The starting design was a nanobody that sat with its CDR loops against a strand and neighbouring loops of the target, a PIN domain-containing protein from Umezawaea. All structures and binding effects here were computed, and would need confirming by experiment.

Target sequence: MSLPRALLLDSSFLVAYERERNPRLAQAVVVQAITTDRPLIVPALSLLAAGLHLNGHHPDLSWVLDDPAGPIDVLTLSATNALETGQQAAQADPPDLVALEVAQIVVEAAGSPIVVMTYEPKLYAGTALHVIDMQPR

Starting nanobody: EVQLVESGGGLVQAGESLRLSCAASGSIANALSAGWYRQPPGKQREGVAAIKQDGSLVYAESVKGRFAISKANAKNTVYLQMNSLRPEDTAVYYCKVKLLSGIYWGQGTQVTVSS

This is the structural model for those sequences.
């Protein structure tokens, strides 16, 4: 039996998770992943970028991440890969926090059976990552 | 692909201790999480304890202060020390490891606590 691909939630998804109200598509994706036992992963730099964008107003994210038995795992930035992540991000002009987020995902998760859930699919152009565009059709 | 094998289960009396082990066939040093679930007779599987990737530890309220989870990366093994066991701790205990490659479960080990 093949394992389902993990859903990797980038900063644009996390901002939408917090701010969407009608409909709450990002929150619905998370609920469905939980009910179908599908892995949910948040890169640490995606969480940091979302936190910066939300300017300290993230009660829904705080609630879902504060659950000690919660369904979402954070992908930490490994010491081994930190310099490589910075080198990858430096290819952007300028190398901003979004570039660092994309670089973490590429360095840490490329080649793994993950799908990036994003409202900004163009950020991943030229990568080998599988991407789902969350924008309305 | 990672295989997980639990051991250390058995029949014990209330108040006694058991140590469960979960040996992984591959590296778990960078696991997103590693932990233990249990399924009591006739009930749904429930989380017991986990180690997150940042090293933080999570316990179900019913086991706090009695159970201790640990991980030995050099041995690719997750442990659950279960102290002050109660009959309600009777369950099949499952190891679960979450990696970027997927979620992996062991086959389970039976723990039975008699009064």
């Amino acid at each position: 039996m093949s394992l389902p691909r993990a859903l990797l939630l980038d900063s644009s998804f996390l901002v939408a998770y917090e701010r969407e109200r009608n409909p709450r598509l990002a929150q619905a994706v998370v609920v469905q992943a939980i009910t179908t036992d599908r892995p949910l992963i948040v890169p640490a730099l995606s969480l940091l970028a979302a936190g910066l964008h939300l300017n300290g107003h993230h009660p829904d994210l705080s609630w879902v991440l504060d659950d000690p038995a919660g369904p979402i795992d954070v992908l930490t930035l490994s010491a081994t890969n930190a310099l490589e992540t910075g080198q990858q991000a430096a290819q952007a002009d300028p190398p901003d926090l979004v570039a660092l987020e994309v670089a973490q995902i590429v360095v840490e998760a490329a080649g793994s059976p993950i799908v990036v859930m994003t409202y900004e699919p163009k950020l991943y152009a030229g990568t080998a990552l599988h991407v789902i565009d969350m924008q309305p059709r | 692909e990672v295989q997980l094998v639990e051991s250390g289960g058995g029949l014990v009396q209330a108040g006694e201790s058991l140590r469960l082990s979960c040996a992984a066939s591959g590296s778990i040093a960078n696991a997103l999480s590693a932990g233990w679930y249990r399924q009591p007779p006739g009930k749904q599987r429930e989380g017991v304890a986990a180690i997150k990737q940042d090293g933080s530890l999570v316990y179900a309220e019913s086991v706090k202060g009695r159970f201790a989870i640990s991980k030995a990366n050099a041995k690719n093994t997750v442990y659950l020390q279960m102290n002050s066991l109660r009959p309600e701790d009777t369950a099949v205990y499952y190891c679960k490891v979450k990696l970027l490659s997927g979620i992996y479960w062991g086959q389970g080990t039976q723990v039975t606590v008699s009064s």

Numbering runs sequentially along each chain, without an antibody scheme. In CDR1, L32 rested on target I41, D73 and L75. K52 in CDR2 and K98 in CDR3 both formed salt bridges with target D73. Elsewhere in CDR2, Q53 hydrogen-bonded to target T76 and V58 met target P68, while CDR3 reached target L3, P39, A109 and S112. This design was the initial baseline, the best so far, on which variants were built and against which they were judged.

The first variant was L32D+I103V, changing that CDR1 leucine and a CDR3 isoleucine that lay against target P39. Predicted binding was much weaker, and the model found no reliable placement for the nanobody. An aspartate beside target D73 and hydrophobic I41 and L75 was a plausible cause, though the two substitutions were not separated.

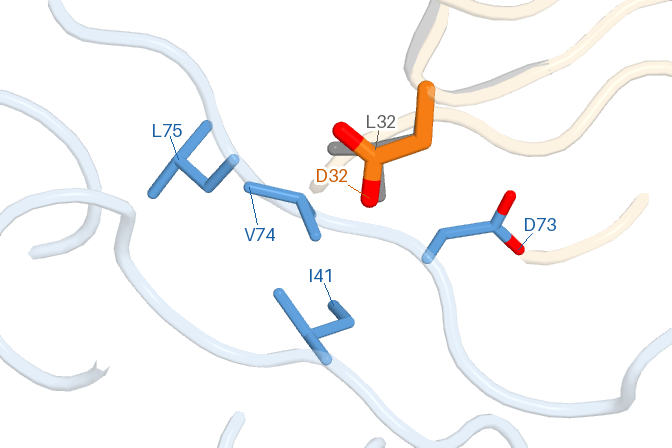
L32D, with the variant laid onto the earlier design's pose near target I41, D73, V74 and L75; old side chains are gray, new ones orange and target residues blue. In every panel, a dashed line is a polar contact in that particular model; the text goes by what most predictions agree on, which may be fewer bonds.

S101H replaced a CDR3 serine that only grazed target L3 and P113. Predicted binding was essentially unchanged, and the baseline stayed. The histidine leaned on target P113 while binder Y104 lost touch with target L3, perhaps an even exchange.

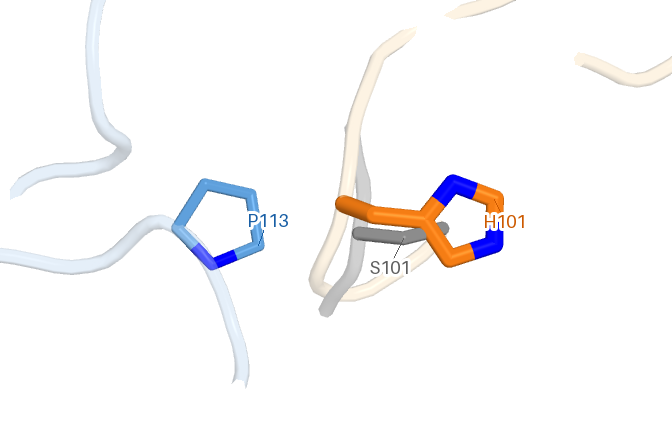
S101H beside target P113.

Y104D changed the CDR3 tyrosine that lay against target L3. It was predicted to be harmless, but offered no gain and was not kept. The aspartate made no lasting contact, suggesting that the ring had contributed little.

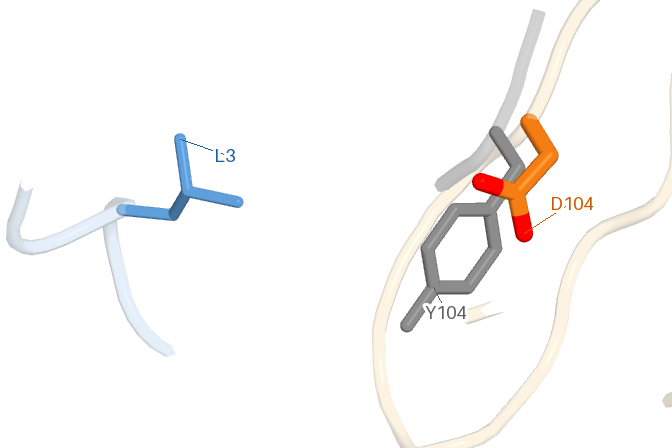
Y104D with target L3.

L32V+I103R returned to the leucine on target I41, D73 and L75 and the isoleucine on target P39. By the model, this variant was far less likely to bind, and its position was uncertain. Valine may have been too short, or arginine unwelcome beside target P39 and R38.

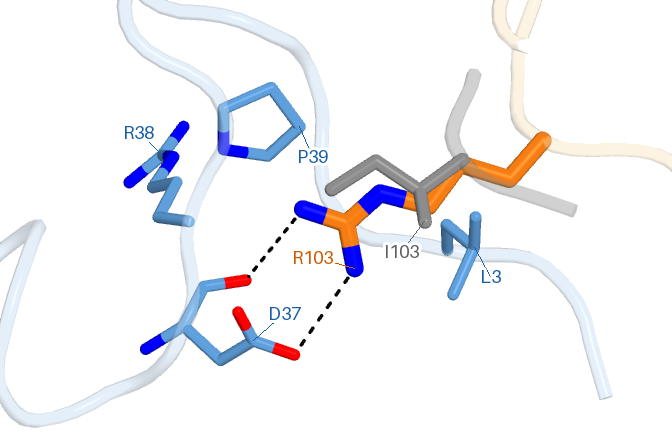
I103R near target L3, D37, R38 and P39.

Next came L100Y, at a CDR3 leucine touching target A109 and S112. Predicted binding improved, and this became the baseline. The tyrosine lay against target I41, S112, P113 and I114, and its backbone hydrogen-bonded to that of target A6. Binder I103 also reached target D37. The broad ring probably covered this largely nonpolar patch better, enough to outweigh the loss of L32's contact with target L75 and Q53's hydrogen bonds to target T76.

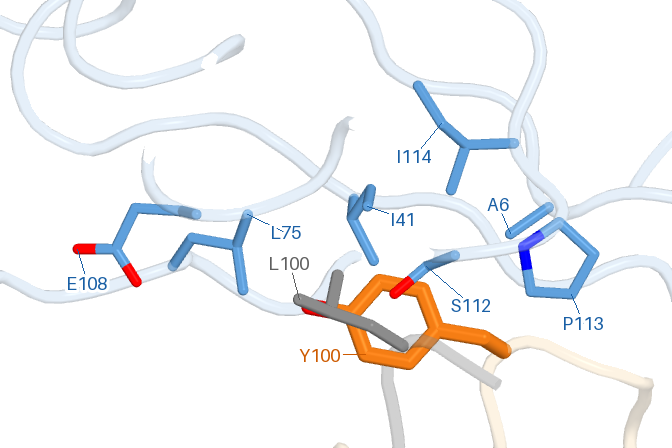
L100Y among target A6, I41, L75, E108, S112, P113 and I114.

In L32Y+Q53N, the leucine being replaced touched target I41 and D73, and the glutamine only brushed target L75. Predicted binding was reduced. Yet Y32 kept the same partners, and N53 met target L75 and hydrogen-bonded to the backbone of target V74. Binder Y100 also reached target L75, and framework W105 bonded to target D37. These contacts did not explain the decline.

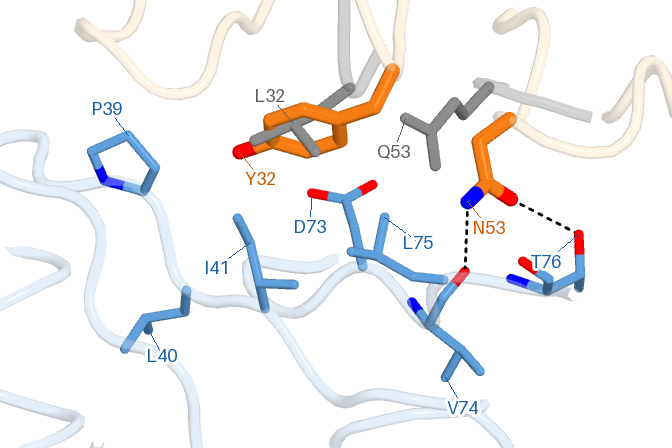
L32Y+Q53N with target P39, I41 and D73 through T76.

L32R+V58I altered the same leucine, on target I41 and D73, and the CDR2 valine on target P68. The pair was predicted to be very harmful, leaving no trustworthy arrangement to inspect. Arginine might have paired with target D73, but it would also have brought charge against target I41. A share of the damage from V58I could not be excluded.

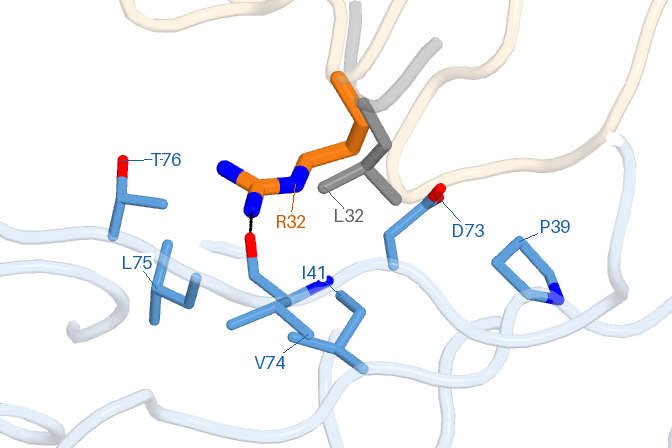
L32R near target P39, I41, D73 and L75.

Y100S swapped out the tyrosine that covered target I41, S112, P113 and I114 and bonded to target A6. Predicted binding became much weaker, with no dependable docking. Serine could in principle make the same backbone bond, so the missing ring was the likely reason.

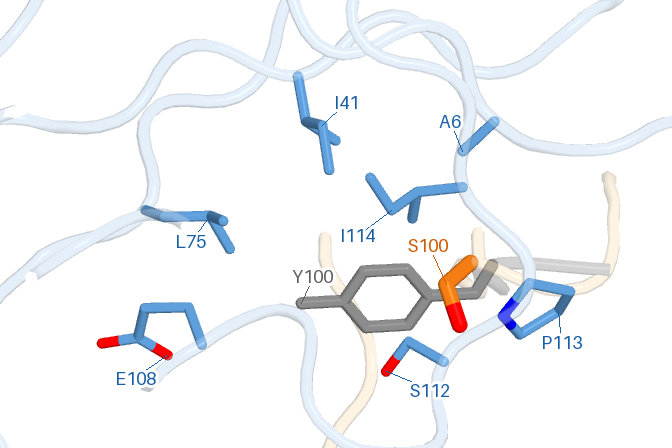
Y100S with target A6, I41, S112, P113 and I114.

D54N+Y100W changed that tyrosine, with those same contacts, along with a CDR2 aspartate resting on target T76. The model rated this variant far less likely to bind and could not place it with confidence. Tryptophan may have been too bulky for the patch, although the lost charge at binder position 54 could also have mattered.

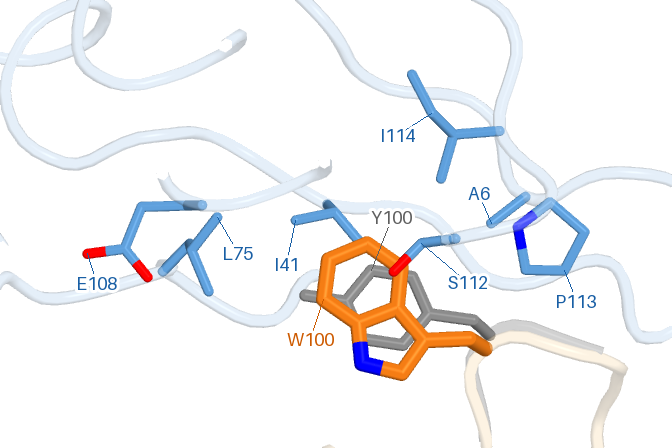
Y100W near target A6, I41, S112, P113 and I114.

G102Q added a side chain to a CDR3 glycine that had only fleeting contact with target P39. Predicted binding was weaker. The glutamine merely skimmed target L3 and P39, although binder S33 gained a hydrogen bond to target D73 and binder K98 settled against target P39 and D73. The loop may have needed glycine's backbone freedom, something contacts alone would not reveal.

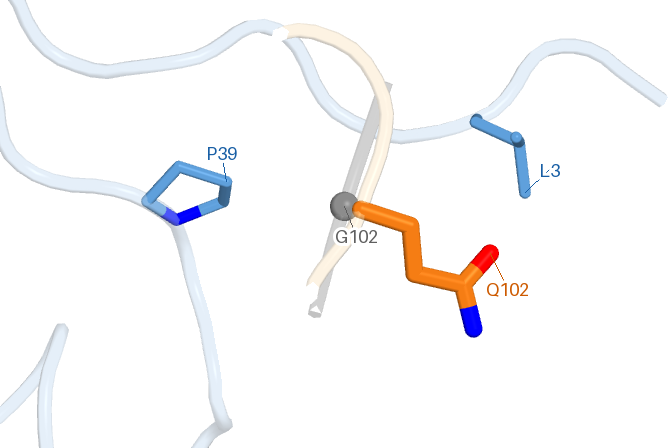
G102Q beside target L3 and P39.

L32S+L99I replaced the leucine on target I41 and D73 and a CDR3 leucine that just reached target P39. Predicted binding was sharply reduced, and no convincing complex emerged. Serine would have left target I41 less covered, while the branched isoleucine might have disturbed the loop.

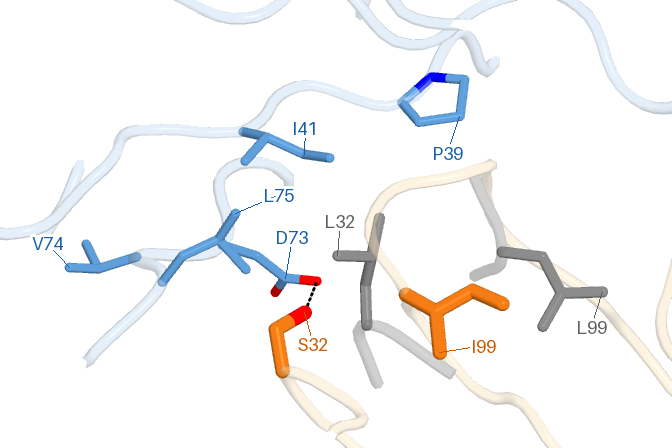
L32S+L99I near target P39, I41, D73, V74 and L75.

D54E+I103V involved the aspartate on target T76 and the isoleucine, which by then lay across target D37, R38 and P39. Predicted binding was stronger, and both substitutions entered the baseline. V103 touched target D37 and P39 and made a backbone-to-backbone hydrogen bond with D37, while E54 hardly reached target T76. Binder S33 bonded to target D73, and Y100 slipped off target I41. The smaller valine may have let the backbones approach, though neither substitution could claim the credit alone. Its presence here also pointed to L32D as the likelier trouble in the first variant.

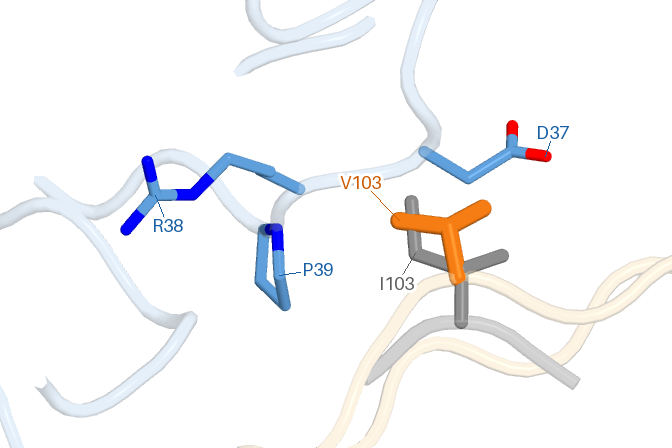
I103V against target D37, R38 and P39.

Y59M+K98F changed a CDR2 tyrosine that grazed target P68, and the lysine that formed a salt bridge with target D73 and hydrogen-bonded to the backbone of target G70 and P71. The model made binding far less likely, with no clear placement. A rigid, nonpolar ring may have crowded this polar spot, but Y59M was not tested separately.

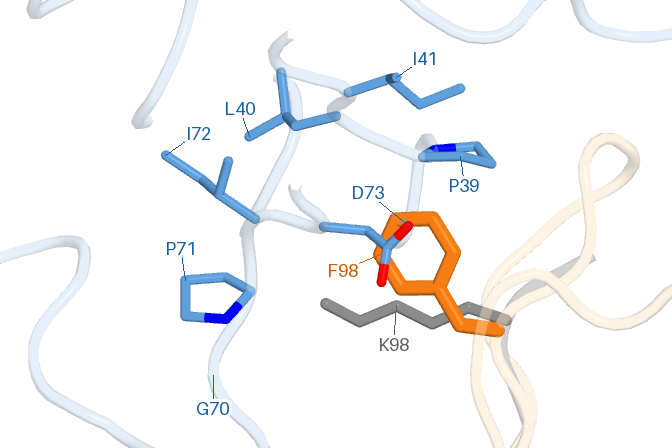
K98F near target P39, I41, G70, P71 and D73.

A50Y+Y100W enlarged a CDR2 alanine that lightly touched target P68 and the tyrosine, then resting on target S112 and I114. Predicted binding was much weaker. The nanobody shifted, with Y50 on target P68 and G70, and W100 across target I41, L75, A109, S112 and I114. Binder K96 gained a salt bridge to target D37, but K52 lost its bridge to target D73 and V103 its backbone bond to target D37. The larger rings probably found room by displacing the rest of the interface.

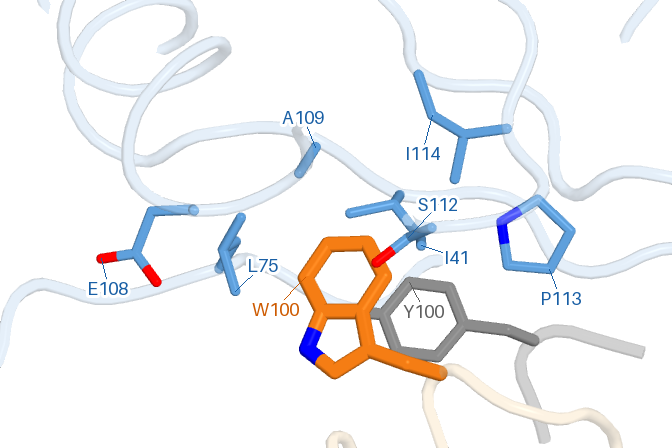
Y100W among target I41, L75, A109, S112 and I114.

K52T replaced the CDR2 lysine that formed a salt bridge with target D73. This substitution was predicted to be severely harmful, and the model could not settle on a complex. Threonine, short and uncharged, probably could not supply the reach or charge that this baseline relied on.

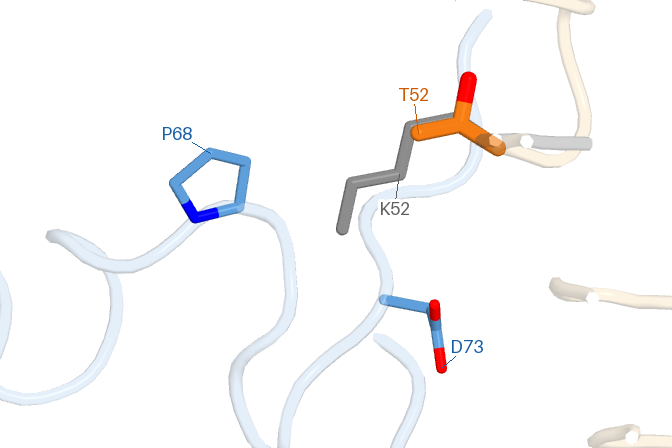
K52T with target P68 and D73.

L99N+S101A changed two CDR3 residues with marginal contacts, the leucine to target P39 and the serine to target R5. Predicted binding was reduced. N99 remained just as peripheral, the A101 backbone hydrogen-bonded to target R5, and binder Y100 regained target I41. Nothing in those contacts accounted for the result, though L99 may have helped shape the loop.

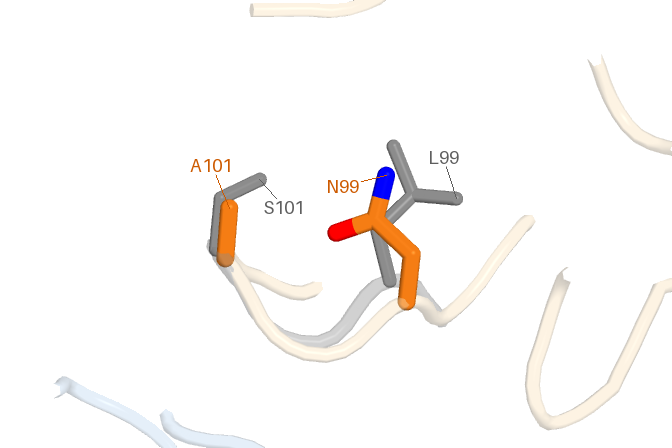
S101A+L99N, with no target residue close enough to be drawn.

K98S shortened the lysine that bridged to target D73 and bonded to the backbone of target G70 and P71. By the model, this variant was more likely to bind, and it became the baseline. S98 scarcely reached target D73, and binder K52 lost its salt bridge there too. However, binder L32 settled onto target D73, K96 hydrogen-bonded to the backbone of target G70, and Y100 returned to target I41. A small side chain probably let its neighbours seat more closely, which would also fit the poor result with phenylalanine.

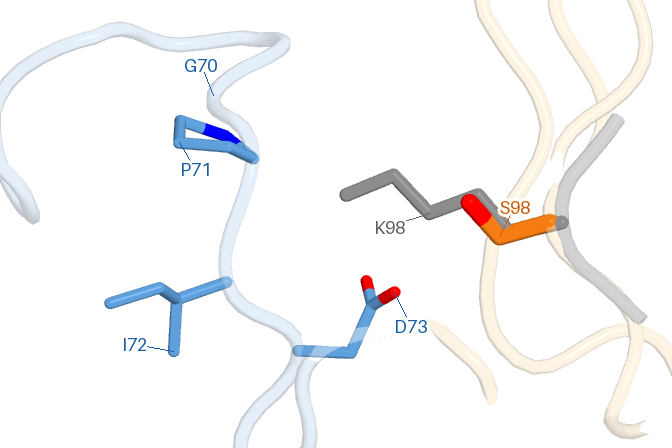
K98S beside target G70, P71, I72 and D73.

That variant was the best overall, carrying D54E+K98S+L100Y+I103V. Its predicted binding was much stronger than the starting design's, and its interface was modelled with confidence.

Final nanobody: EVQLVESGGGLVQAGESLRLSCAASGSIANALSAGWYRQPPGKQREGVAAIKQEGSLVYAESVKGRFAISKANAKNTVYLQMNSLRPEDTAVYYCKVSLYSGVYWGQGTQVTVSS

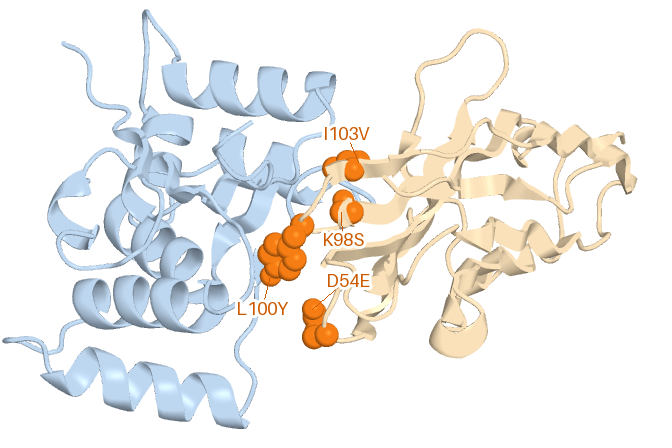
The whole final complex, with the target pale blue, the binder pale orange and side chains that differ from the start as orange spheres.

For this target, the predictions favored tyrosine at binder position 100, covering target I41, S112, P113 and I114. Leucine did less well there and serine far worse, while tryptophan fared badly in both its pairings. They also favored keeping binder L32 against target I41 and D73: every variant that replaced it declined, though each carried a second substitution. Binder V103, adopted together with E54, lay against target D37 and P39 with a backbone bond to D37.

Around that core, the preferred design offered hydrogen bonds from binder S33 to target D73, from W105 to target D37, and from K96 and framework Y37 to the backbone of the target's A69–G70 stretch. Binder A50 and V58 supplied compact nonpolar contacts with target A69 and P68. The predictions favored a small serine at binder position 98, and retaining K52 and G102, although K52's salt bridge was absent by the end. They argued, less firmly, against charge at binder position 32 and bulky rings at 50 or 98, and suggested that extra contacts were worth little if they unseated the rest of the nanobody.